Biochemist: One glutamine, on a helix of the target, meets all three binding loops of our nanobody. The target is a bacterial DUF3349 domain-containing protein.

Target sequence: MGKNLSPKDSELYNRIDEVLHYIWDPIRVSGVPMARDEYHSYLPQVFSLVKEDASPDQIANYLIDVVTNKIGLSESMDHALEVVNVLQDWKRVLGEKYDNL

Starting nanobody: QVQLVESGGGMVQPGGSLRLSCAASGFTFRIYAMAWVRRAPGKGPEWVSTIFGVGDFTYYADSVKGRFTISRDNAKNTLYLQMNSLKPEDTALYYCARSKGYGFSSSIEDFAYWGQGTQVTVSS

Computed backbone of the complex, before any changes:
Amino acid sequence: MGKNLSPKDSELYNRIDEVLHYIWDPIRVSGVPMARDEYHSYLPQVFSLVKEDASPDQIANYLIDVVTNKIGLSESMDHALEVVNVLQDWKRVLGEKYDNL
Amino acid sequence: QVQLVESGGGMVQPGGSLRLSCAASGFTFRIYAMAWVRRAPGKGPEWVSTIFGVGDFTYYADSVKGRFTISRDNAKNTLYLQMNSLKPEDTALYYCARSKGYGFSSSIEDFAYWGQGTQVTVSS
Repeated sequence: MGKNLSPKDSELYNRIDEVLHYIWDPIRVSGVPMARDEYHSYLPQVFSLVKEDASPDQIANYLIDVVTNKIGLSESMDHALEVVNVLQDWKRVLGEKYDNL
Repeated sequence: QVQLVESGGGMVQPGGSLRLSCAASGFTFRIYAMAWVRRAPGKGPEWVSTIFGVGDFTYYADSVKGRFTISRDNAKNTLYLQMNSLKPEDTALYYCARSKGYGFSSSIEDFAYWGQGTQVTVSS
């Protein structure tokens, strides 16, 4: 597809992929190697929301929308916001890392 | 209120080029996935291309890959479609569309807000 990311953005994309798989993981597939790409279809939008500085509530609402309307399970705002905190921490940490290089 | 206004359509000969624009207002443009959808005479809507808020993520229908380029300018709240090597089968009313939520999709069902469309006619 048409992505050509900077080193910083490529690392952020990979970290967000890991957060979705190991931390968010609404269908509990993190221990299943054949399911490693289970959340890849949501990855471009989560990355876009994080990179374009959507609010924590906007990002959490997307995660909830995916869980409820695409996956068919329930999700709490508190849990979604916990995942968002990790996502936004990665953006901050990687921003600092690449600003020091 | 969400508003999408398409422009840039017209009549062009086969092999020609056109650039469509869509002016967006009433929402935070930069965080929404946006799409171009077209409706040929007597046919239902067909998804053409999707772009995410980060413009590096683009997707195309097989019928337009290599010929059409979707892009966006988040500072100007504007979506674009560069159409090259146009064919008669590209003749359609082209709509700018915004996703229902913030979501990703190549499915027409995930887009809820539509402009009035701009006509593209490819004929000799």

How do they fit together?

Structural biologist: Every structure and binding verdict here comes from computation rather than experiment. Numbering is sequential along each chain, with no antibody scheme. That glutamine, Q45, hydrogen-bonds to the binder's backbone at I31 in CDR1 and Y102 in CDR3. CDR2 covers target P44, F47 and S48, while binder D110 forms a salt bridge with target K70.

Biochemist: Binder I31 also rests against target L49 and A54. What does I31→P do?

Structural biologist: It comes out far behind in the prediction, with no reliable binding pose. Proline lacks a backbone NH and restricts the chain, so it may distort the stretch that meets Q45.

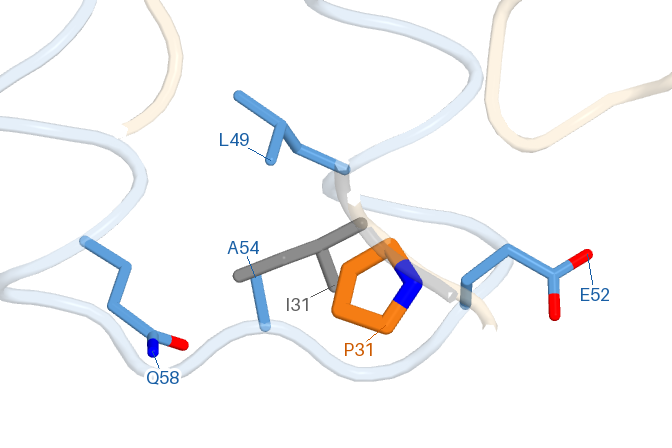
I31→P, with the old side chain gray, the new one orange, and target L49, E52, A54 and Q58 blue. Throughout, dashed lines are the polar contacts of just the one model drawn; a bond that most other predictions lack is treated as absent in the text.

Biochemist: Next door, R30 lies against target E52 and hydrogen-bonds to its backbone. What about R30→E?

Structural biologist: That is predicted to be very harmful, and the binder cannot be placed with confidence. A negative charge beside E52 and D53 is probably repelled.

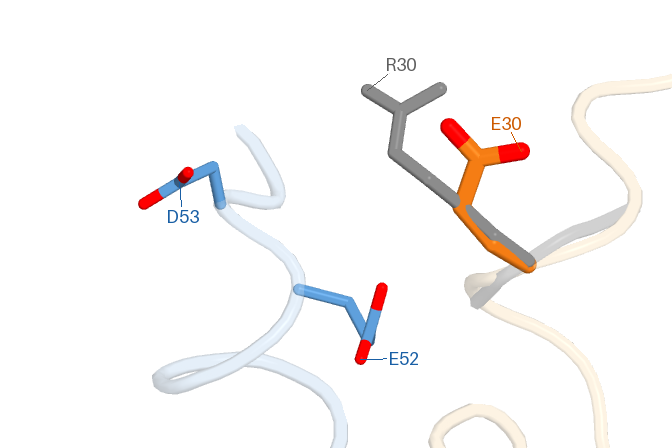
R30→E laid onto the earlier design's pose, beside target E52 and D53.

Biochemist: And A33→P in CDR1, where alanine only grazes target Q45?

Structural biologist: This candidate comes out ahead in the prediction and becomes the incumbent, the design that further changes build on. Proline sits against Q45, although the D110 salt bridge disappears. Its compact ring plausibly fills a small gap.

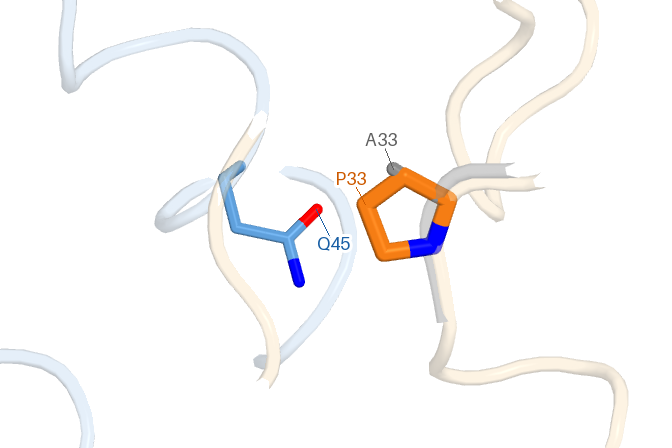
A33→P beside target Q45.

Biochemist: Binder I31 now touches target A54 and keeps its backbone bond to Q45. How does I31→L fare?

Structural biologist: It is predicted to be helpful and joins P33 in the incumbent. Leucine preserves both contacts and also reaches target L49 and E52. Branching farther from the backbone seems to suit this partly hydrophobic patch.

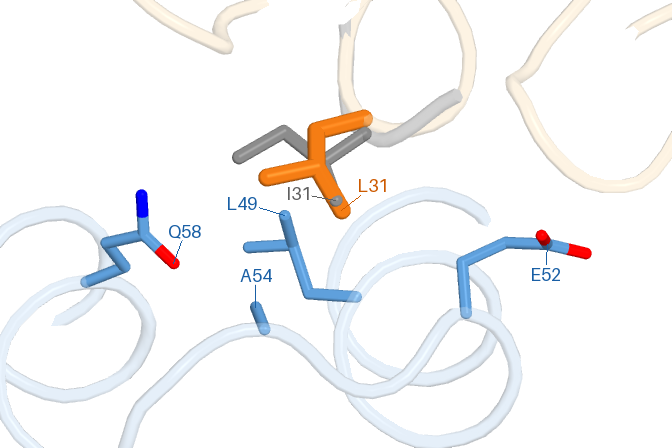
I31→L among target L49, E52, A54 and Q58.

Biochemist: What if P33→Y replaces the proline resting on target Q45?

Structural biologist: It falls behind in the prediction, so proline stays. Tyrosine still touches Q45, but binder Y102 loses its hydrogen bond and packing there, along with its contact with target L49. The large ring probably crowds CDR3 aside.

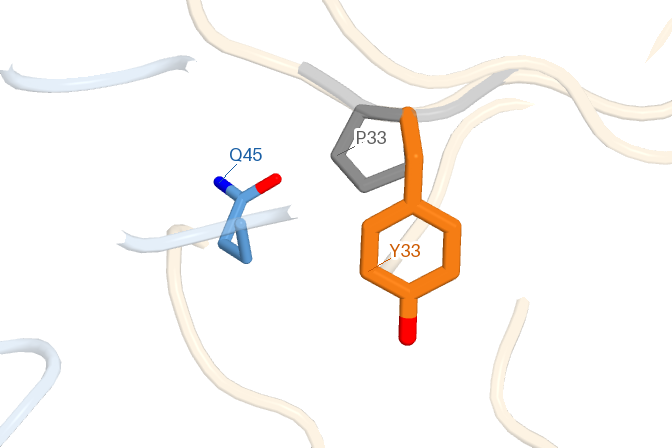
P33→Y beside target Q45.

Biochemist: In CDR2, G53 just brushes target S48 and E52. What happens with G53→A?

Structural biologist: The candidate lands far behind the incumbent in the prediction. Alanine only skims target Q45 and S48, so the contacts don't explain it. The loop may need a backbone shape that glycine adopts more easily.

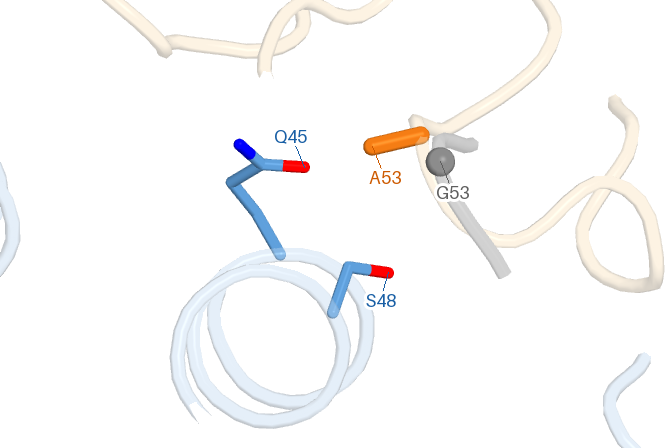
G53→A near target Q45 and S48.

Biochemist: F111 in CDR3 has no lasting contact with the target. What about F111→L?

Structural biologist: It is predicted to be harmless, with no real gain, and the incumbent keeps phenylalanine. Leucine doesn't engage the target either, which is presumably why little changes.

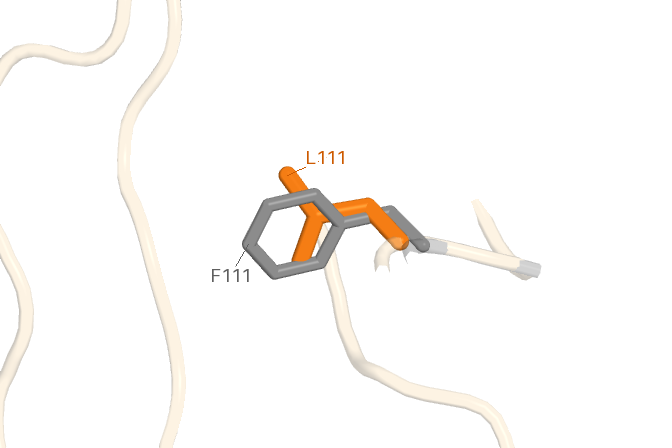
F111→L, with no target residue close enough to be drawn.

Biochemist: And Y59→W, at a CDR2 tyrosine that lightly touches target P44?

Structural biologist: That comes out behind in the prediction. Tryptophan makes no consistent target contact. Its larger ring may fit this edge poorly, though losing so faint a contact explains little.

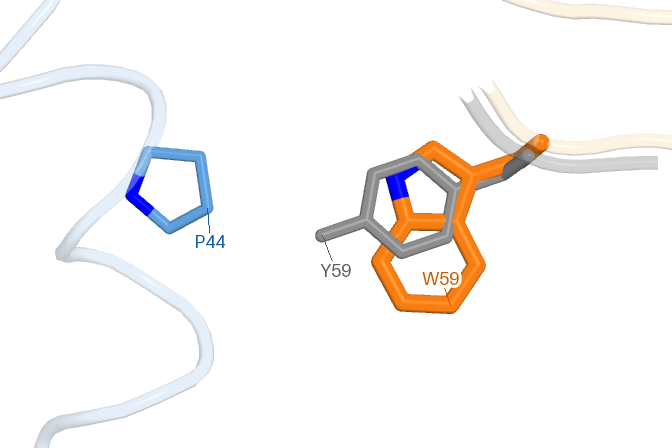
Y59→W near target P44.

Biochemist: Back at the proline against target Q45, what does P33→N do?

Structural biologist: It is predicted to be very harmful, leaving no convincing pose. Asparagine could in principle hydrogen-bond to glutamine, but comparing it with alanine, proline and tyrosine suggests this position prefers something compact and nonpolar.

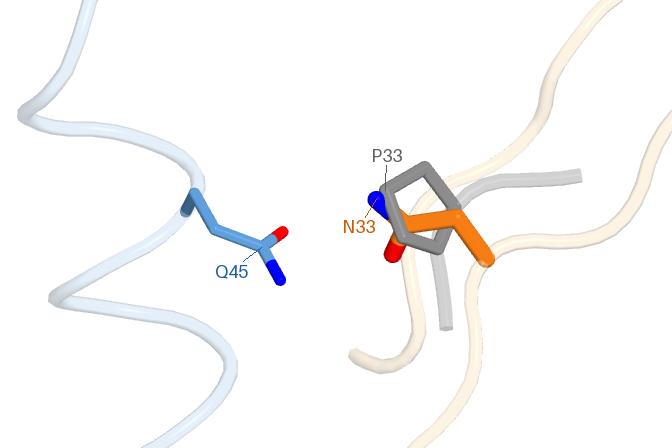
P33→N beside target Q45.

Biochemist: V54 in CDR2 nestles against target F47, S48 and K51, with a backbone hydrogen bond to S48. How about V54→D?

Structural biologist: The prediction puts it far behind, and no dependable pose emerges. Burying a carboxylate against F47 likely costs more than any attraction to K51 repays.

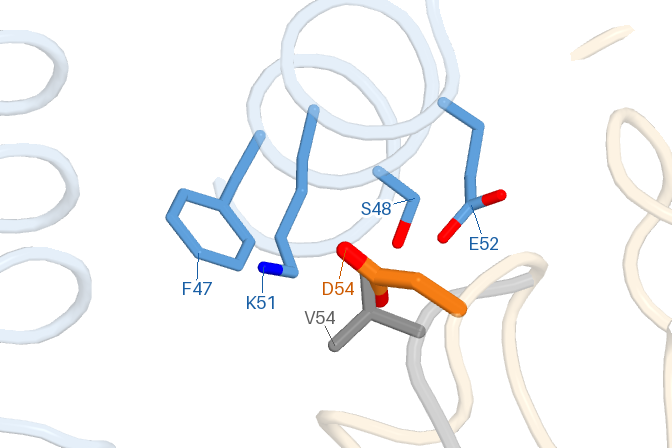
V54→D laid onto the earlier design's pose, with target F47, S48, K51 and E52.

Biochemist: What of R30→H, at the arginine bonded to the backbone of target E52?

Structural biologist: It is predicted to be harmful, so arginine remains. Histidine still touches E52 and hydrogen-bonds to it, so the contacts offer no clear cause. Perhaps its rigid ring sits less comfortably there.

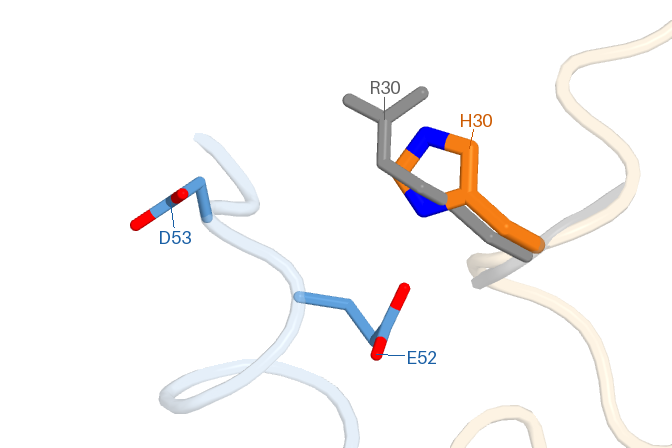
R30→H beside target E52 and D53.

Biochemist: Binder F52, in CDR2, lies across target P44 and Q45. What follows from F52→L?

Structural biologist: It comes out far ahead in the prediction, and the incumbent now carries I31→L/A33→P/F52→L. Leucine keeps P44 and releases Q45. Around it, binder G53 gains a backbone hydrogen bond to target S48, V54 reaches target E52, and F104 settles on Q45. Binder F57 loses target L5, and Y102 stops packing against Q45 while keeping its hydrogen bond. The smaller side chain may let the loops seat better on the helix.

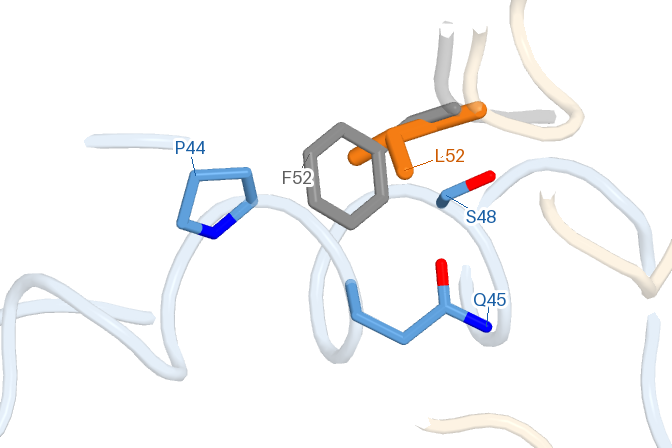
F52→L with target P44, Q45 and S48.

Biochemist: Binder L31 contacts target L49, E52 and A54, with its backbone bonded to Q45. What about L31→R?

Structural biologist: That is predicted to be very harmful, and the binder's placement becomes uncertain. Despite the acidic residues nearby, this spot seems to need leucine-sized hydrophobic packing, which a long, charged side chain supplies poorly.

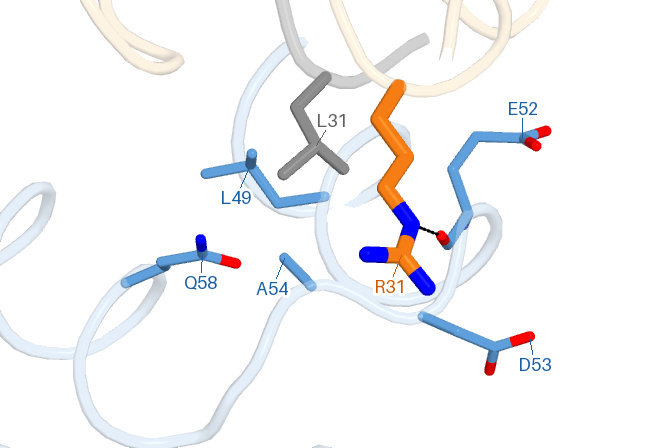
L31→R among target L49, E52, D53, A54 and Q58.

Biochemist: And R30→S, shortening the side chain that leans on target E52 and bonds to its backbone?

Structural biologist: It comes out about level in the prediction, and the incumbent stands. Serine hardly reaches E52, so arginine's contacts appear dispensable, at least in this design. Glutamate and histidine therefore probably introduce problems of their own.

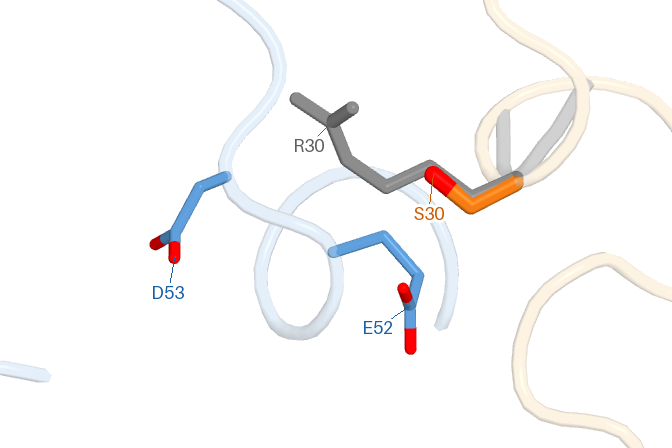
R30→S beside target E52 and D53.

Biochemist: F57 in CDR2 sits among target K3, Y13, P44 and F47. How does F57→D fare?

Structural biologist: It finishes far behind in the prediction, without a trustworthy pose. Those target rings likely need a broad nonpolar partner, and a possible charge pair with K3 seems no substitute.

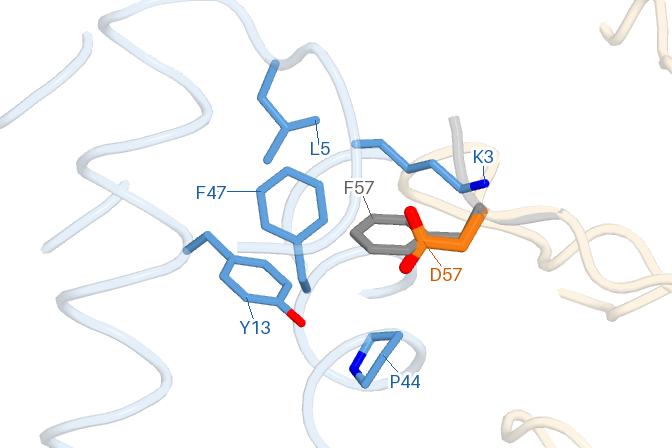
F57→D laid onto the earlier design's pose, with target K3, L5, Y13, P44 and F47.

Biochemist: Y102 in CDR3 presses against target L49, Q58 and Y62, hydrogen-bonding to Q58 and, through its backbone, to Q45. What does Y102→S do?

Structural biologist: The change is predicted to be very harmful. Serine retains only a glancing contact with Y62, though the salt bridge from binder D110 to target K70 returns. The tyrosine ring probably anchors CDR3 in a way that bridge cannot.

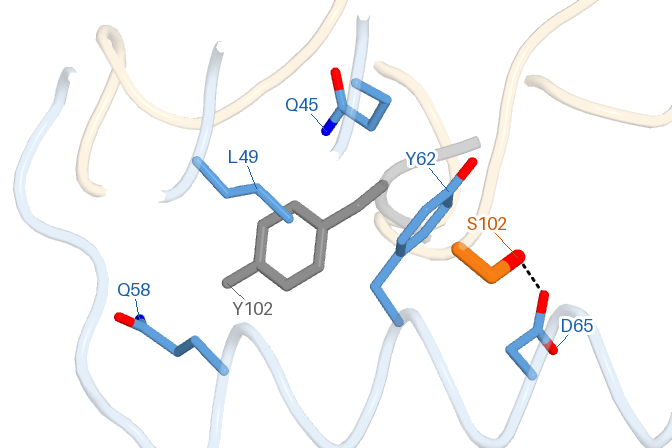
Y102→S with target Q45, L49, Q58, Y62 and D65.

Biochemist: Which design is best overall?

Structural biologist: The incumbent with I31→L/A33→P/F52→L. It comes out far ahead of the start in the prediction, with a confidently modelled interface.

Final sequence: QVQLVESGGGMVQPGGSLRLSCAASGFTFRLYPMAWVRRAPGKGPEWVSTILGVGDFTYYADSVKGRFTISRDNAKNTLYLQMNSLKPEDTALYYCARSKGYGFSSSIEDFAYWGQGTQVTVSS

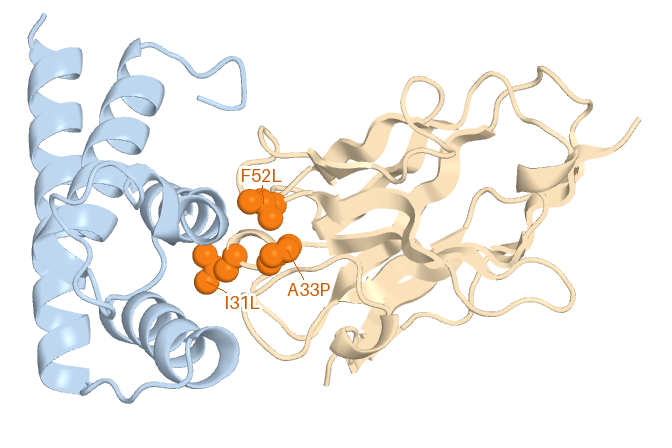
The whole final complex, target pale blue and binder pale orange, with the side chains that differ from the start as orange spheres.

Biochemist: So what does this target want from a binder?

Structural biologist: The predictions favor well-sized nonpolar side chains along its helix, with binder backbone hydrogen bonds to target Q45 and S48. In CDR1, that means leucine at 31 against target L49 and A54, and proline at 33 against Q45. In CDR2, they favor leucine over phenylalanine at 52, glycine at 53, and hydrophobic V54 and F57 around target F47. In CDR3, they favor tyrosine at 102, which both packs and hydrogen-bonds.

Binder position 30 accepts arginine or serine, 111 tolerates leucine, and the D110 salt bridge appears optional. The predictions argue against glutamate or histidine at 30, proline or arginine at 31, bulky or polar residues at 33, added bulk at 53 or 59, and aspartate at 54 or 57, even with a target lysine close by.